# Shaping a minibinder for a BDA1-like ankyrin repeat protein

The target, ankyrin repeat-containing protein BDA1-like from fabids: MEENWKTAAQNGDINMIYKLLGEDPYVLDSIDDVPYIDTPLHIAASFGHVQFAREIMRLKPSFARKLNQDGFSPMHLALQNGQTKMVLGFLNYESDLVQVQGREGKTSLHYVAEQGDVDLLTKFLSACPQSIQNVTIQNETALYIAVKNHKVDTLDFLLGGLR

The starting binder, 76 residues long: SRRAILNVAFDMVLFNHSTDPDEKREYKREITAEYKKNKAAGLVTLTQVRDAAKKILSALGAPISPELQAVIDELA

Modelled complex:
Amino acid sequence: MEENWKTAAQNGDINMIYKLLGEDPYVLDSIDDVPYIDTPLHIAASFGHVQFAREIMRLKPSFARKLNQDGFSPMHLALQNGQTKMVLGFLNYESDLVQVQGREGKTSLHYVAEQGDVDLLTKFLSACPQSIQNVTIQNETALYIAVKNHKVDTLDFLLGGLR
Amino acid sequence: SRRAILNVAFDMVLFNHSTDPDEKREYKREITAEYKKNKAAGLVTLTQVRDAAKKILSALGAPISPELQAVIDELA
């Protein structure tokens, strides 16, 4: 991926999207054809550039489910970088993005359970309740991840929801 | 004391799921130490801790194993 796309995404420069498309109208398709790469959406997600990310998703919706070389989707990266507005933006765009499995088969719900973020866990399960059934390659649900990491408030919330 | 109950119950669940004898031995030590501490403080009963562990295990699709039951019996 050209350095210009990396810089545009790092800065959230929406006008640069259209300048670069004017130079090469097929560039996003070319990026889409490369597996396991940081797309402009991955970079914008990491840096929390919500409007840039929204524009990229409108142009190339498929980027939202791509994994980079480390096995992370844009939503995984937003979560790992504490970009809460970006995470909620992905959730509102398409709630099933919670279920994208990355490195070790972990979904964003597994990472939220590991972190012990009850507020975000609540929002994920309200939008995508089926994600509670997703398992990692080690056959672990988000509930078990909360137990392993001794996240008491998270587990208490999950058990109350199972009543 | 709900937190105190869950802290002991977590180690029981981890004991129940572990297949590594060294991990099981470590979890057993933690269960015993935390239970005795929390019982002495009046924060838990054995019934509360066992029932919480059973509820968590049921949500995970597993029963209390015979090995975990033996640990619980030792605490009685």

The site is a largely helical stretch of the target from T141 to L162. It mixes hydrophobic side chains (L143, Y144, V147, V152, L155, L159) with polar ones (K148, H150, D153, D156), and the binder meets it with helices 1 and 3.

All structures and binding outcomes here come from computation, not measurement. Each candidate is compared with the template, the best design so far. Changed residues always belong to the binder.

## N7L/K55Q

N7, on helix 1, grazes the target's H150 and V152, while K55, on helix 3, makes no lasting contact. What happens with leucine and glutamine in their places?

Prediction: The candidate is predicted to bind more tightly and becomes the template. L7 packs against H150 and V152, and Q55 brushes L159. Added nonpolar contact may help, though the two changes cannot be credited separately.

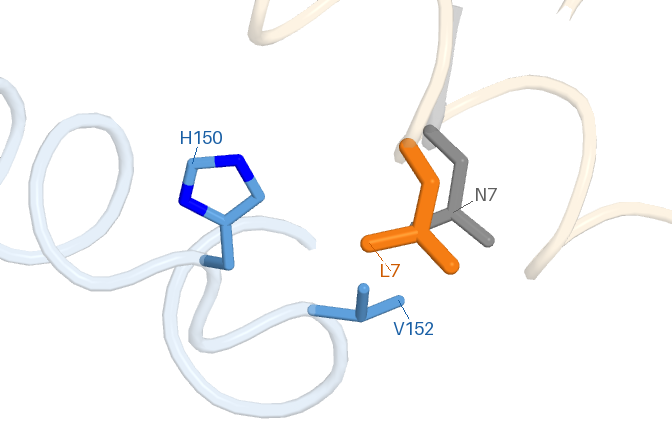
N7L beside H150 and V152, with the old side chain gray, the new one orange and target residues blue. Each close-up shows one of several predicted models, with close polar atoms joined by dashes; the description keeps to bonds found in a majority of the models.

## L60P

L60, on helix 3, rests against the target's L143 and Y144. How does proline fare here?

Prediction: Binding is predicted to be far worse, and no reliable pose emerges. Proline probably both distorts the helix and gives up leucine's reach.

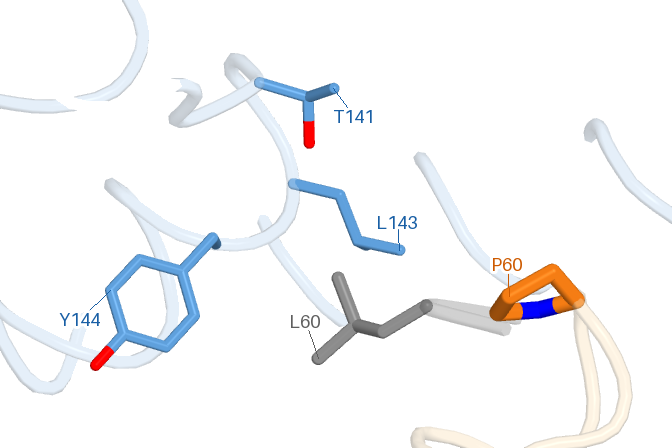
L60P laid onto the earlier design's pose, near T141, L143 and Y144.

## R3E/A59E

R3, on helix 1, lies against the target's V152. A59, on helix 3, skims L143, L159 and L162. What do two glutamates do?

Prediction: This pair is predicted to bind much more weakly, with no dependable placement on the target. E3 might be repelled by the acidic D153, and E59 would bring charge among leucines. Either could be responsible.

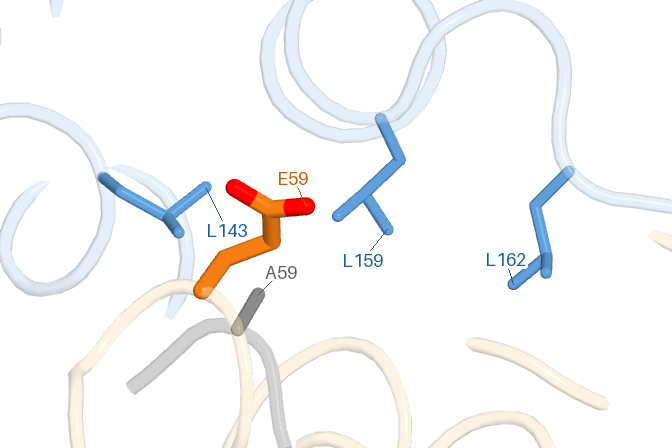
A59E near L143, L159 and L162.

## L7I

L7 packs against the target's H150 and V152. How does its isomer compare?

Prediction: Isoleucine is predicted to bind worse. I7 holds no steady contact, suggesting that branching next to the backbone puts its bulk in the wrong place.

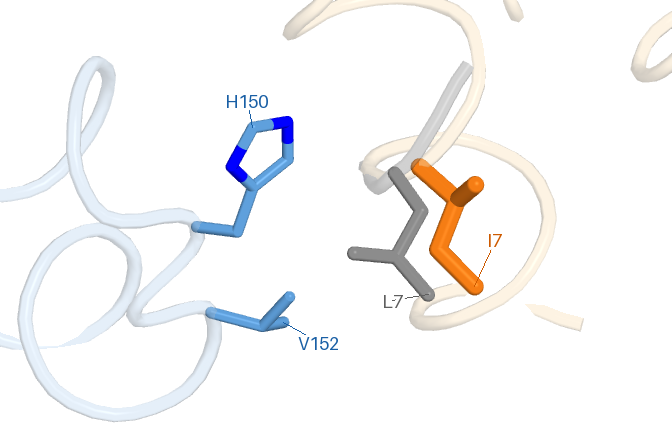
L7I beside H150 and V152.

## D51N/Q55K

On helix 3, D51 makes no lasting target contact and Q55 brushes L159. What follows from asparagine at 51 and a return to lysine at 55?

Prediction: The candidate is predicted to bind more weakly. N51 stays clear of the target and K55 now packs against L159, so contacts do not explain the decline. Both changes make the binder more positive, which might be unfavorable near the target's R163.

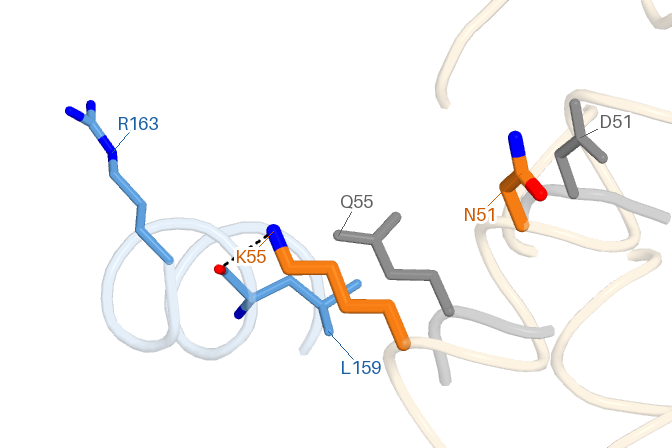
Q55K and D51N, with L159 and R163.

## L7S

L7 is still seated against the target's H150 and V152. What is the effect of a small, polar serine?

Prediction: Serine is predicted to bind worse. S7 only grazes H150, and the binder's L6 trades contact with D156 for L155. Serine is probably too short to cover V152.

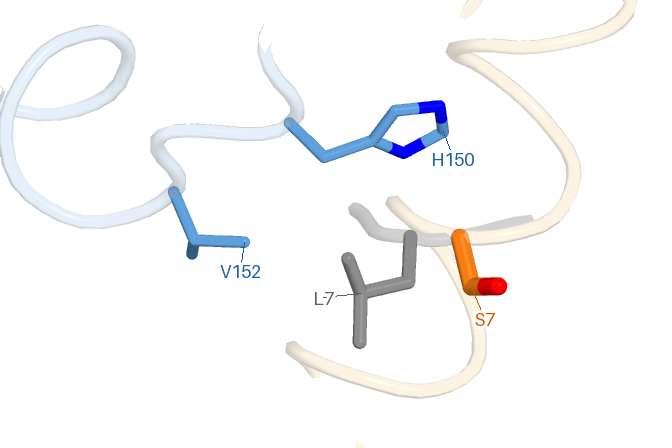
L7S beside H150 and V152.

## E34G

E34, on helix 2, has no steady contact with the target. What does glycine do there?

Prediction: The design is predicted to bind more tightly, so E34G joins the template. G34 makes no steady contact either, and the interface offers no explanation for the gain.

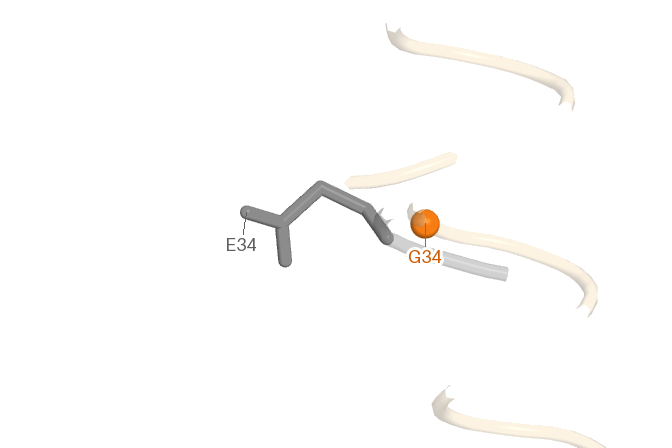
E34G, with no target residue close enough to be drawn.

## L60M

L60 leans on the target's L143 and Y144. How does flexible methionine compare?

Prediction: It is predicted to bind more weakly, although M60 touches the same two residues. An unbranched chain may fill the space less snugly.

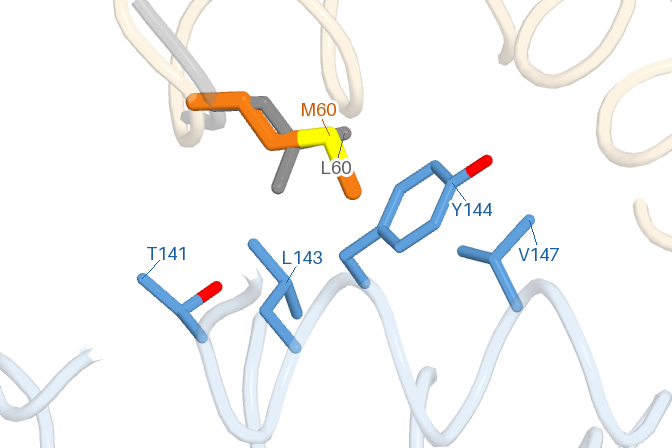
L60M near T141, L143, Y144 and V147.

## L60W

What if the same leucine, against the target's L143 and Y144, becomes tryptophan?

Prediction: Binding is predicted to be much worse, and the binder finds no convincing pose. The large ring probably does not fit. With proline and methionine, this points to a need for leucine's size and shape.

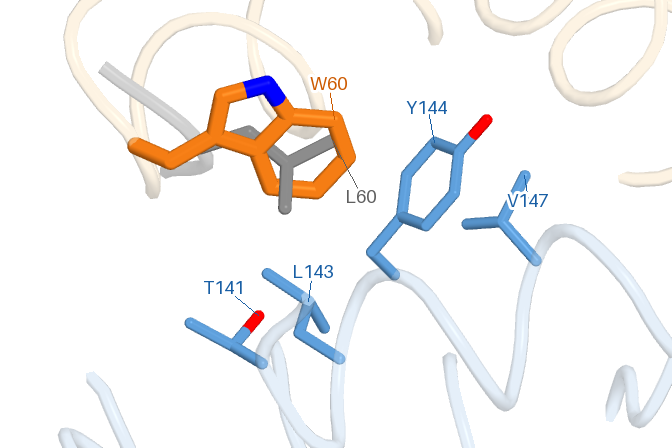
L60W near T141, L143, Y144 and V147.

## F10D/I56S

F10, on helix 1, spans the target's V147, H150, K151, V152 and L155. I56, on helix 3, packs against L155. What do aspartate and serine do here?

Prediction: The pair is predicted to bind far more weakly. D10 keeps only V147, and S56 just skims L143, L155 and L159. Small polar groups likely leave the hydrophobic center poorly covered, though each change's share is unknown.

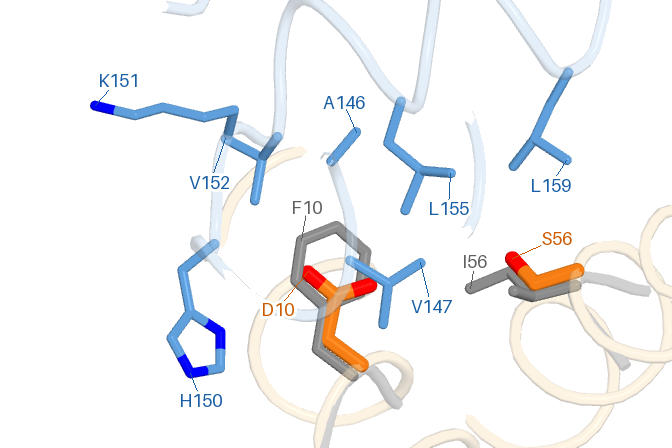
F10D and I56S, with target residues including V147, H150, V152, L155 and L159.

## L14Q/I56V

L14, on helix 1, contacts the target's Y144, V147 and K148, and I56 rests on L155. How do glutamine and valine fare?

Prediction: Together they are predicted to bind much worse. Q14 retains Y144 and V147 but loses K148, V56 only brushes V147, L155 and L159, and the binder's F10 loses K151. Polarity at 14, a shorter chain at 56, or both may loosen the packing.

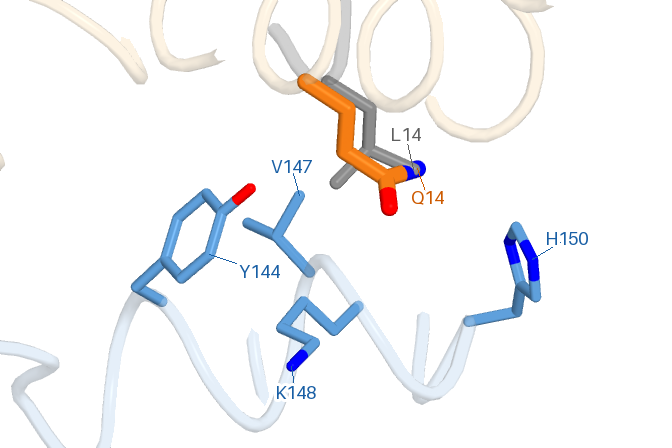
L14Q near Y144, V147, K148 and H150.

## R3Y/L7K

R3 and L7 both touch the target's V152, and L7 also meets H150. What comes of tyrosine and lysine?

Prediction: This candidate is predicted to bind far more weakly. Y3 keeps V152, K7 merely grazes H150, and the binder's L6 loses D156. Lost packing at 7 fits the earlier single changes, but removing the positive charge near D153 may also contribute.

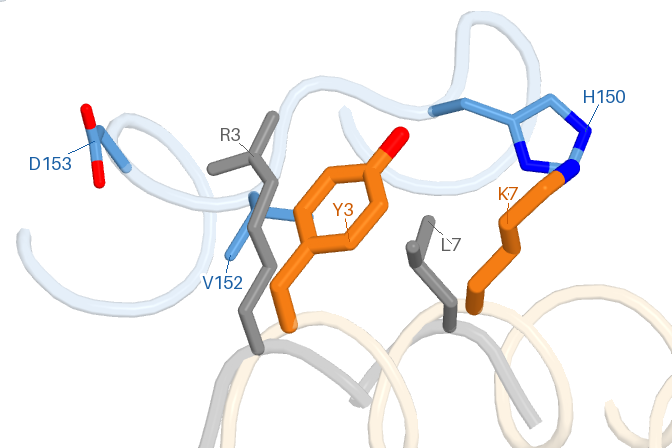
R3Y and L7K near H150, V152 and D153.

## F10I

F10 reaches across the target's V147, H150, K151, V152 and L155. How does a smaller hydrophobic side chain compare?

Prediction: Isoleucine is predicted to bind far more tightly, and F10I enters the template. I10 keeps V147, H150 and L155 but gives up K151 and V152, while the binder's L14 loses K148. The shrinking contacts do not explain the gain; perhaps a compact, still nonpolar group lets the helix seat better.

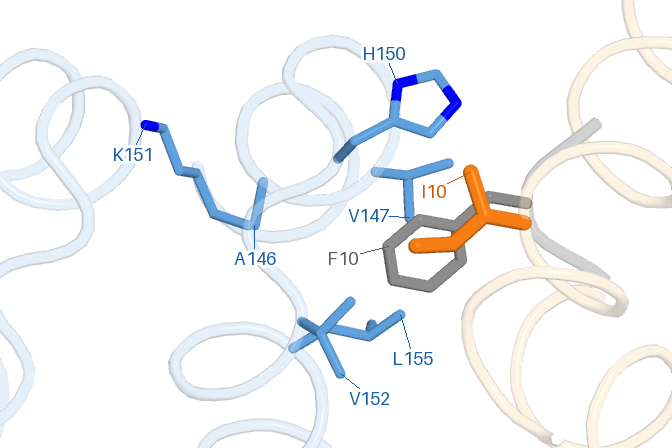
F10I, with target residues including V147, H150, K151, V152 and L155.

## D11E

D11, on helix 1, hydrogen-bonds to the target's H150. What does a longer acid do?

Prediction: The candidate is predicted to bind about equally well, so the template keeps D11. E11 makes the same hydrogen bond, suggesting that either length serves.

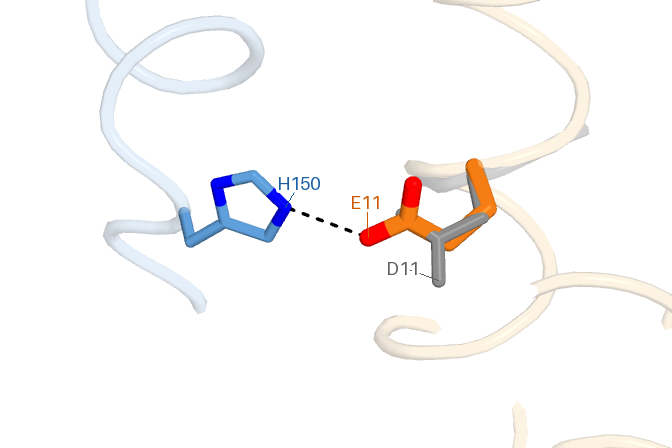
D11E beside H150.

## Q55V

In the current template, Q55 packs against the target's L159. What is the effect of valine?

Prediction: Predicted binding is essentially unchanged, and Q55 stays. V55 only brushes L159, so close packing here seems to count for little.

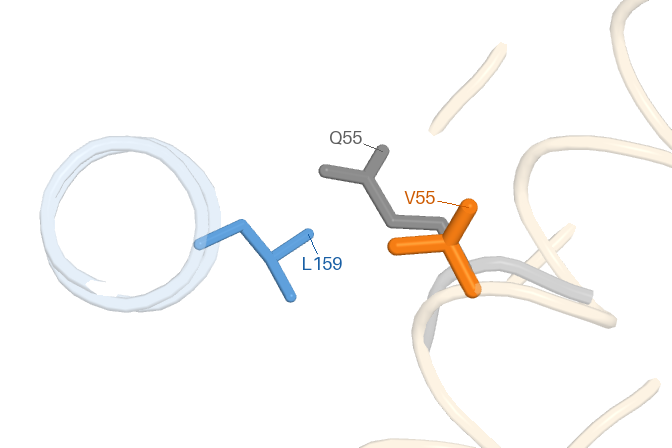
Q55V beside L159.

## H17T

H17, on helix 1, lies against the target's Y144. How does threonine compare?

Prediction: The two are predicted to bind much alike, and H17 remains. T17 makes only glancing contact with Y144, which suggests a tolerant edge position.

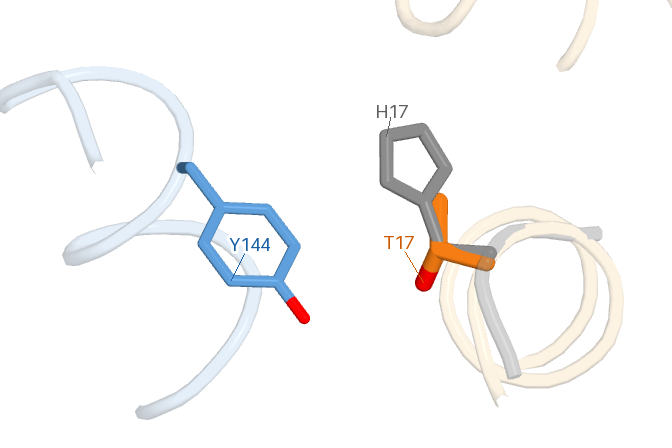
H17T beside Y144.

## The resulting design

The best design carries N7L/F10I/E34G/K55Q. It is predicted to bind far more tightly than the starting binder, with a confidently modelled interface.

Its sequence: SRRAILLVAIDMVLFNHSTDPDEKREYKREITAGYKKNKAAGLVTLTQVRDAAKQILSALGAPISPELQAVIDELA

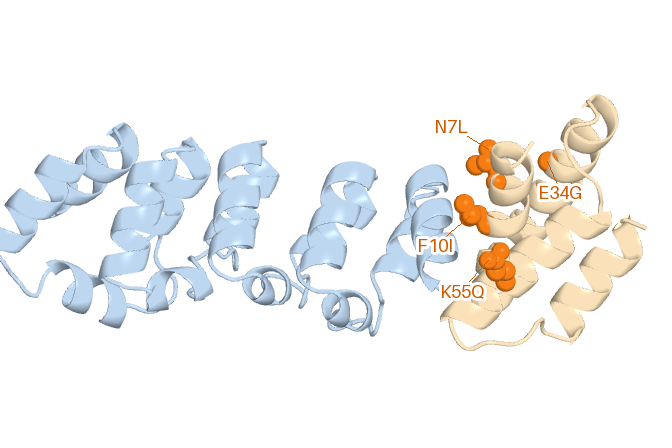
The final complex, with the target pale blue, the binder pale orange and side chains that differ from the start as orange spheres.

## What this target wants

The predictions favor well-fitted aliphatic side chains over the target's hydrophobic strip. On the binder, that means isoleucine at 10 against V147, H150 and L155, leucine at 7 against V152, and leucine at 60 against L143 and Y144. L14, on Y144 and V147, and I56, on L155 and L159, also look worth keeping, although they were changed only in pairs. L6 and V13 add packing but were never varied.

Polar contacts line the rim of the model: the binder's R2 and R3 form salt bridges with the target's D156 and D153, and either acid at 11 hydrogen-bonds to H150. Position 17 tolerates threonine and 55 tolerates valine. Glycine at 34 is favored for no evident reason.

The predictions discourage proline, tryptophan or methionine at 60 and isoleucine or serine at 7. Less certainly, they argue against polar groups at 10, 14 and 56, a shorter chain at 56, and acids at 3 and 59. Fit appears to matter more than size or the number of residues touched.